Mutational analysis of a minibinder against a Vibrionales protein

The target was an integrase catalytic domain-containing protein from Vibrionales, or possibly one domain of it: MLRTIGVIFVSVMLNGCQTSPVESNWLADYRATVISSQLPQELGSVTLVDAKSKANIVTLIFVKKKTLDMDSLIEQVAVSFCDNTEIRLLLESGISYRIITLGKNKIVENLNVISLTQCPH

The starting design was a 76-residue minibinder: NPNYPPEVLRDVERAAERAEPFIRRAEEEEDEEEEFRRLVRSFPRFGSLEELRRAYAEGGAAGVIIRALQLIDLAQ

The site spanned strands and helices of the target. Binder helix 1 lay across the strands, with Phe22 against target Pro40, Val49 and Val63 and its charged residues forming salt bridges nearby. Helix 2 met target Gln41 to Ser45, and helix 4 covered a largely hydrophobic surface that included target Leu73, Val77 and Phe81.

All structures, and all judgments of whether a mutation improved, impaired or preserved binding, came from computation rather than measurement. Each mutant was made from, and compared with, the best design so far, called the reference.

The first mutation, Glu35Leu in helix 2, was predicted to strengthen binding, and the mutant became the reference. Glutamate had rested on target Gly44 and hydrogen-bonded to the backbone of Ser45, whereas leucine only grazed target Gly44 and Lys65. The benefit may have been indirect, since binder Arg38, Ile66 and Ile72 all gained contacts.

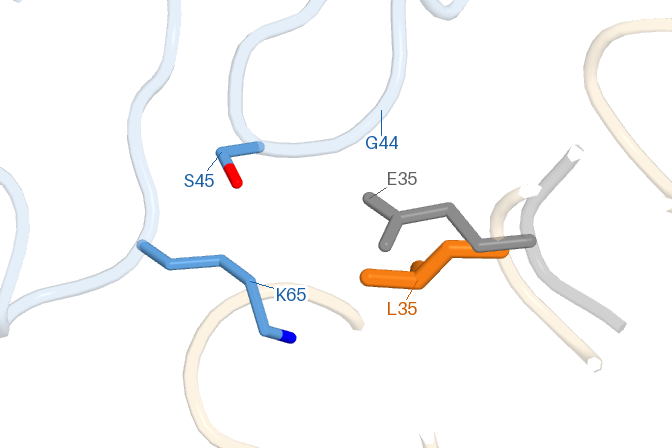
Glu35Leu, with the old side chain in gray, the new one in orange, and target Gly44, Ser45 and Lys65 in blue. Here and below, any dashes link polar atoms that lie close in one sampled model; the discussion ignores those that don't recur across predictions.

A mutant combining Glu7Asp, Glu20Gln and Ile65Trp was far less likely to bind, by the model, and could not be placed reliably. In helix 1, Glu7 had formed salt bridges with target Lys54 and Arg98, and Glu20 with target Lys106. In helix 4, Ile65 had fitted against target Val46 and Leu73. Disrupted charge pairing or the bulk of tryptophan could have been responsible.

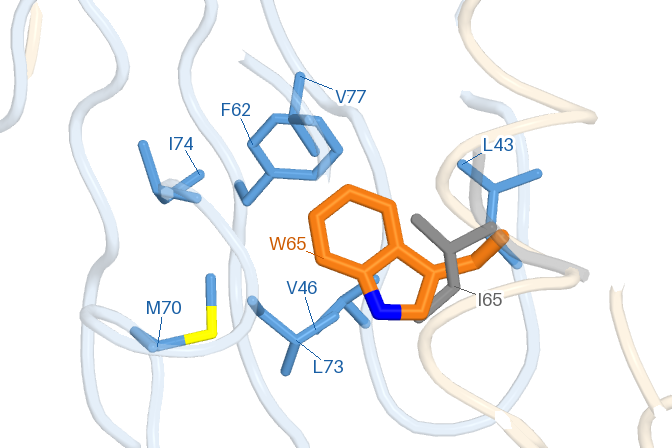
Ile65Trp among target residues including Val46, Phe62, Leu73 and Val77.

Leu74His, in helix 4, was predicted to weaken binding greatly. Leucine had lain against target Glu86 and Ile87, but histidine kept only a marginal contact with Glu86. The more polar ring was probably a poor substitute for an aliphatic side chain beside the isoleucine.

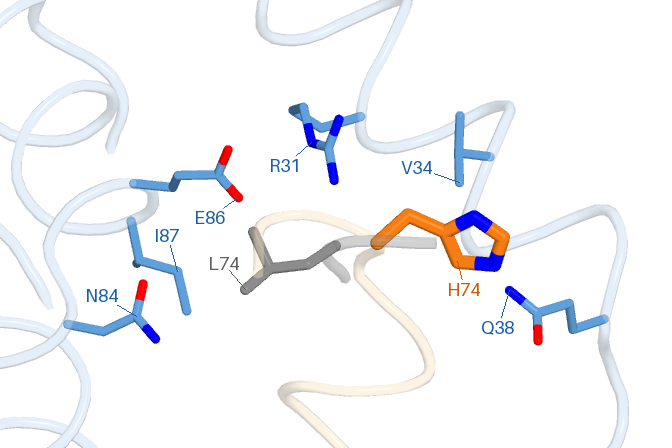
Leu74His with target residues including Asn84, Glu86 and Ile87.

With Arg45Val in helix 2, predicted binding fell sharply, and no dependable complex emerged. Arginine had hydrogen-bonded to target Gln38, which the short, nonpolar side chain of valine could not do. That loss may explain the result.

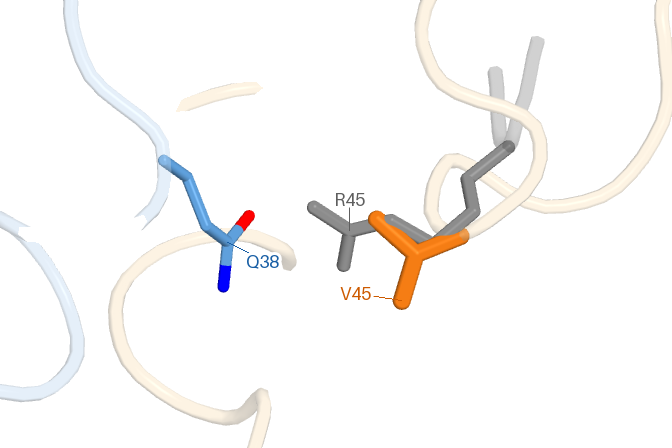
Arg45Val and target Gln38.

Arg38Phe, in the same helix, was expected to weaken binding severely and left the binder's position uncertain. Arginine had both packed against target Glu42 and paired with its charge. An aromatic ring presumably offered that carboxylate little in exchange.

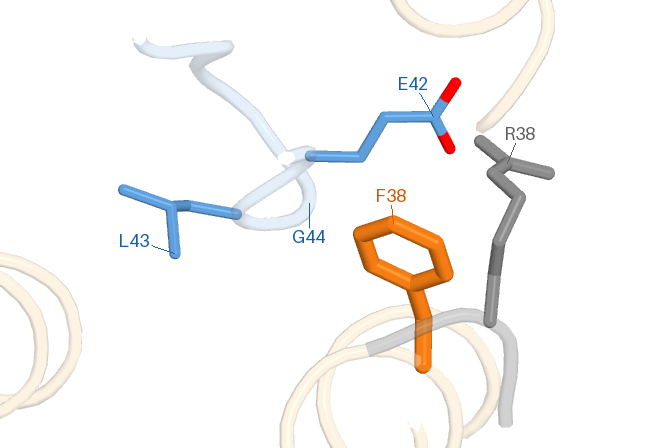
Arg38Phe beside target Glu42, Leu43 and Gly44.

The helix 1 mutation Arg18Glu made binding much less likely in the model, which found no convincing arrangement. Arginine had formed a hydrogen bond to the backbone of target Val49 and a salt bridge with target Asp50. Reversing the charge probably turned attraction into repulsion.

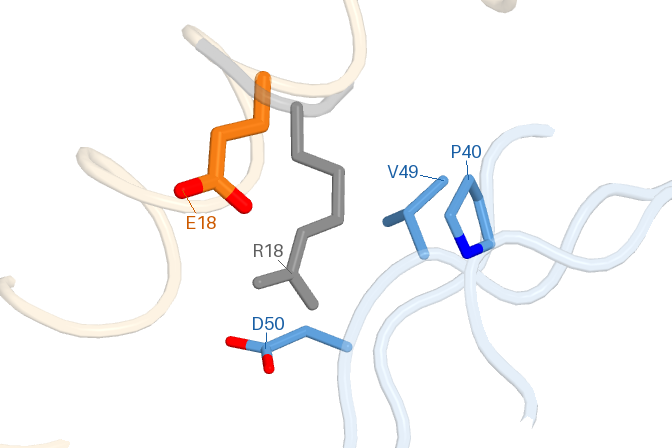
Arg18Glu with target Pro40, Val49 and Asp50.

Together, Arg18Lys, Glu27Asn and Leu69Pro caused a large predicted loss of binding, with no trustworthy structure. Besides altering the partner of target Asp50, they replaced Glu27, which had touched target Lys104, and Leu69, which had touched target Phe62. Lysine preserved the positive charge, whereas proline tends to break helices and may have distorted helix 4, although its effect was not isolated.

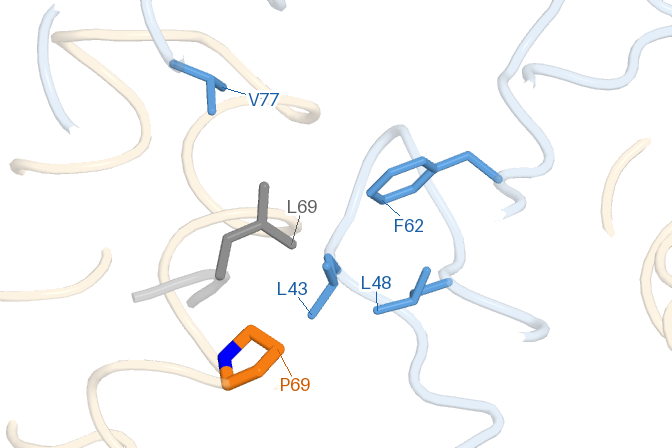
Leu69Pro, laid onto the reference pose, with target Leu43, Leu48, Phe62 and Val77.

Ala19Asp, in helix 1, was computed to bind far more weakly, and its placement was unresolved. Alanine had sat against target Val49, where a larger, charged group would probably have had to shed water without finding a partner.

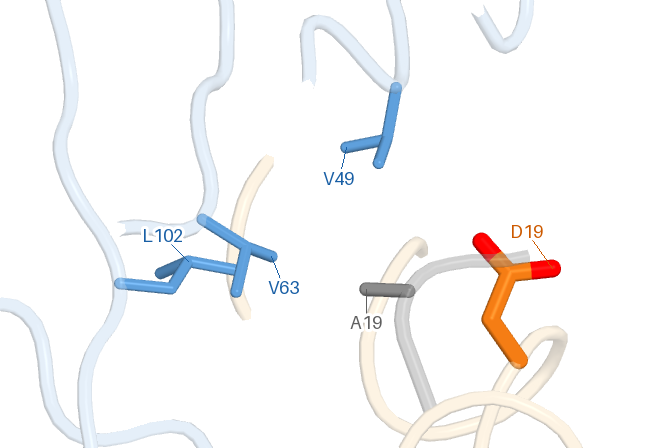
Ala19Asp, laid onto the reference pose, with target Val49, Val63 and Leu102.

Asp73Thr, in helix 4, was more likely to bind, by the model, and was carried forward. Aspartate had formed a salt bridge with target Arg31 and a hydrogen bond with target Tyr97. Threonine gave up both, but kept a backbone hydrogen bond to Arg31 and packing against Tyr97, and added contacts with target Phe81 and Ile87. An uncharged residue apparently suited these hydrophobic neighbors better. Elsewhere, target Lys106 switched its salt bridge from binder Glu20 to Glu13.

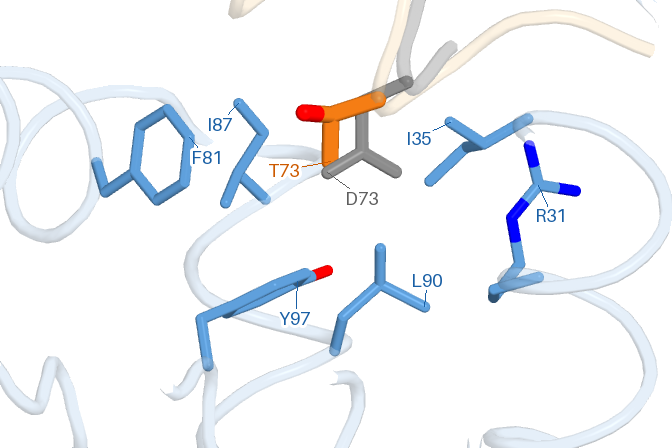
Asp73Thr among target residues including Arg31, Phe81, Ile87 and Tyr97.

Glu17Asp left predicted binding essentially unchanged, and the reference was retained. Neither side chain made a lasting contact with the target from this helix 1 position, and the charge was conserved.

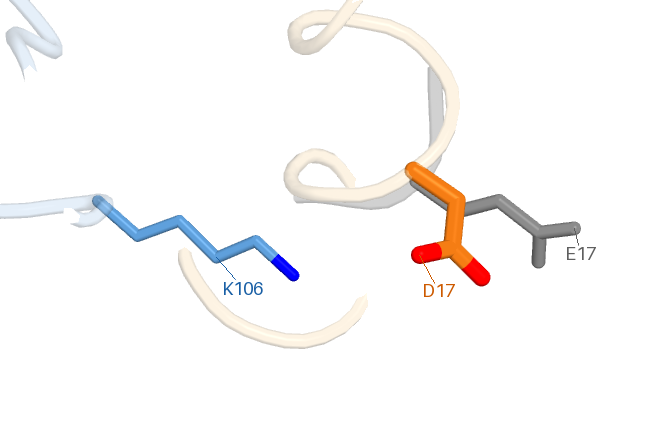
Glu17Asp and target Lys106.

For Leu39Lys in helix 2, the prediction was much weaker binding. Leucine had packed against target Leu43, while lysine lay against target Glu42 instead. The new contact seemingly could not compensate for separating two hydrophobic side chains.

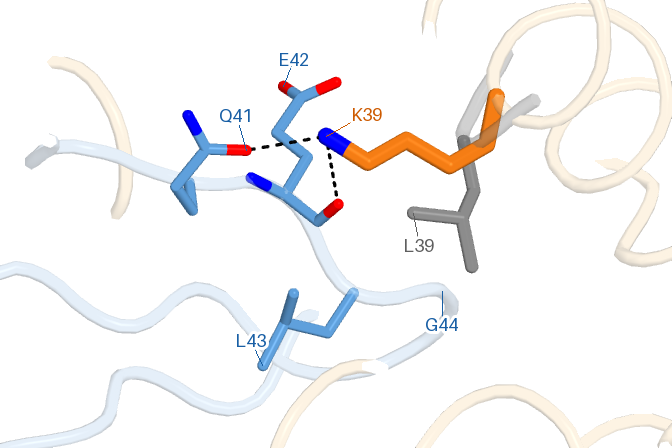
Leu39Lys beside target Gln41, Glu42, Leu43 and Gly44.

The mutant carrying Ser42Asp, Arg67Gln and Ala75Ile was about as likely to bind as the reference, by the model, and was not kept. In helix 2, Asp42 lost serine's hydrogen bond to target Gln41 and brought a like charge near target Glu42. In helix 4, Gln67 lost a faint contact with target Asn84. Near the binder's C terminus, Ile75 added packing against target Val34 and Gln38. Gains and losses may have canceled.

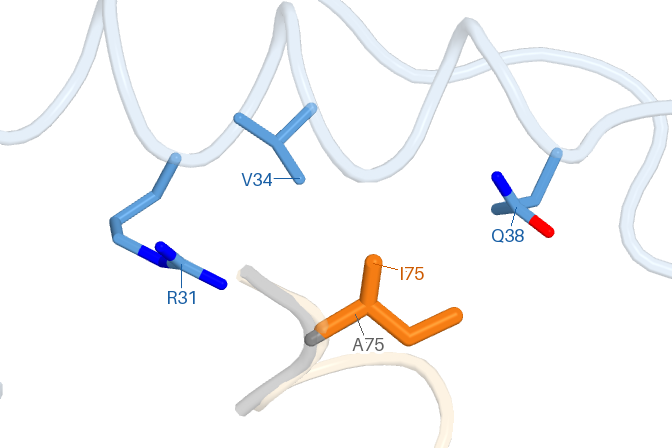
Ala75Ile with target Arg31, Val34 and Gln38.

Asp11Leu, Pro44Leu and Ala61Thr were jointly predicted to strengthen binding, and all three entered the reference. In helix 1, Leu11 kept aspartate's contact with target Lys52 and also reached target Thr59. Binder positions 44 and 61 had no persistent target contact before or after. Removing proline might have steadied helix 2, but this mutant could not show which mutation mattered.

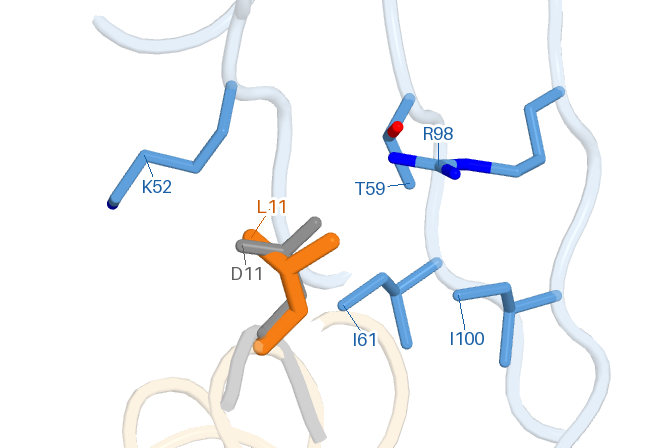
Asp11Leu with target residues including Lys52, Thr59 and Ile61.

Thr73Leu made no appreciable difference to predicted binding, so threonine stayed. Leucine preserved the contacts with target Arg31 and Tyr97 and extended to target Ile35, Leu60 and Phe81. The pocket thus appeared to accept a larger uncharged residue without rewarding the extra packing.

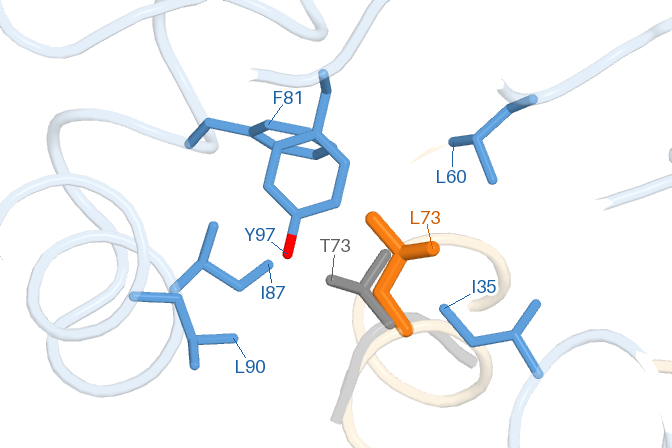
Thr73Leu among target residues including Ile35, Leu60, Phe81 and Tyr97.

The reversion Leu11Asp was roughly neutral for computed binding, and the reference kept leucine. Aspartate still touched target Lys52 but no longer reached target Thr59. Leu11 was therefore unlikely to account alone for the earlier gain, which the contacts left unexplained.

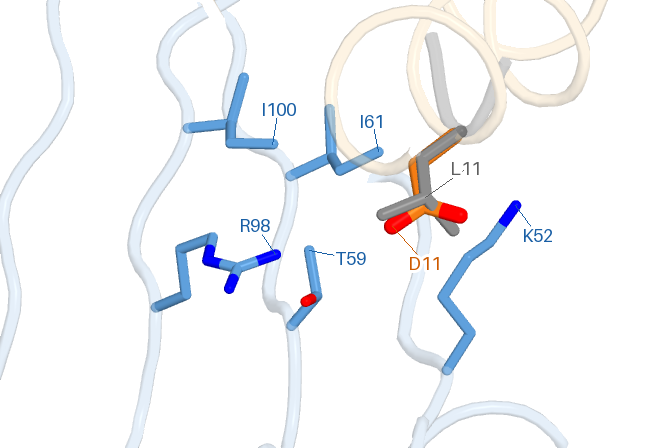
Leu11Asp with target residues including Lys52, Thr59 and Arg98.

Combining Arg18Thr, Glu27Tyr and Ser42Tyr was predicted to weaken binding greatly. Neither Thr18 nor Tyr27 engaged the target steadily, so the salt bridge to target Asp50 and the contact with target Lys104 disappeared. Tyr42 merely brushed target Gln41, where serine had hydrogen-bonded to that residue and to the backbone of target Glu42. The result fitted a role for Arg18, though any of the three could have contributed.

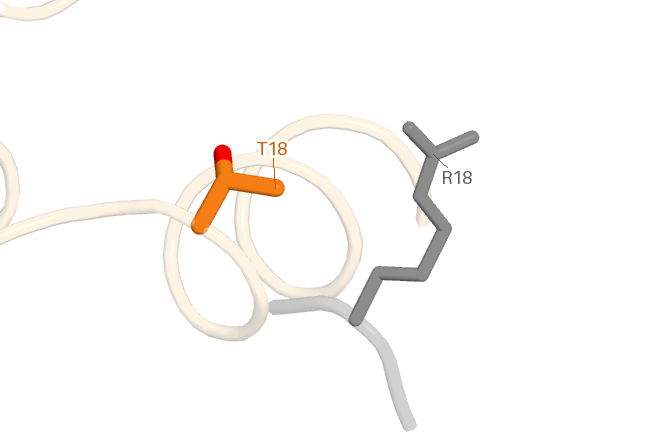
Arg18Thr, with the earlier binder laid onto the new pose and no target residue near enough to be drawn.

A mutant with Tyr4Phe, Ile23Phe and Leu39His was far less likely to bind, by the model. In the N-terminal loop, Phe4 kept the contacts with target Val108 and Leu111. In helix 1, Phe23 stayed against target Val63 and Lys106 and added Leu102, while binder His39 held target Leu43 and added Gly44. These contacts did not explain the loss. Polarity at position 39 may have been costly, as with lysine, and binder Phe22 also parted from target Val63, but the causes could not be separated.

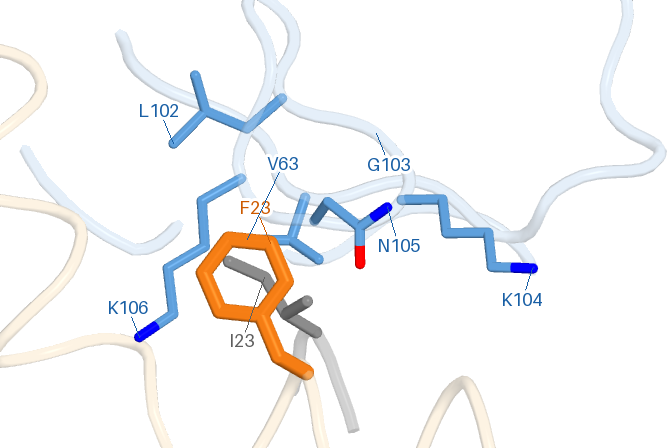
Ile23Phe with target residues including Val63, Leu102 and Lys106.

The best design carried Asp11Leu, Glu35Leu, Pro44Leu, Ala61Thr and Asp73Thr, and was predicted to bind far better than the starting design. Its sequence was: NPNYPPEVLRLVERAAERAEPFIRRAEEEEDEEELFRRLVRSFLRFGSLEELRRAYAEGGTAGVIIRALQLITLAQ

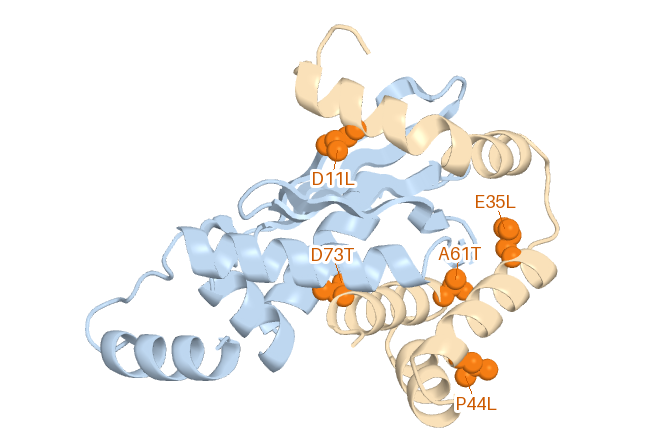
The final complex, with the target in pale blue, the binder in pale orange, and side chains that differ from the start as orange spheres.

Overall, the predictions favored a binder that covered the target's hydrophobic patches and paired with the polar groups around them. Single mutants supported a small, nonpolar Ala19 against target Val49, aliphatic Leu39 against target Leu43, and Leu74 against target Ile87. They also supported arginine at binder positions 18, 38 and 45, which faced target Asp50, Glu42 and Gln38 when tested. Position 35 fared better with leucine than with glutamate, and position 73 with an uncharged side chain, either threonine or leucine. Binder Phe22, Ile23, Ile65, Ile66 and Leu69 supplied further hydrophobic packing, although none was tested alone. The predictions argued against replacing the three arginines with acidic or nonpolar residues and against charged or polar groups at positions 19, 39 and 74. Less certainly, they disfavored tryptophan at position 65 and proline within helix 4.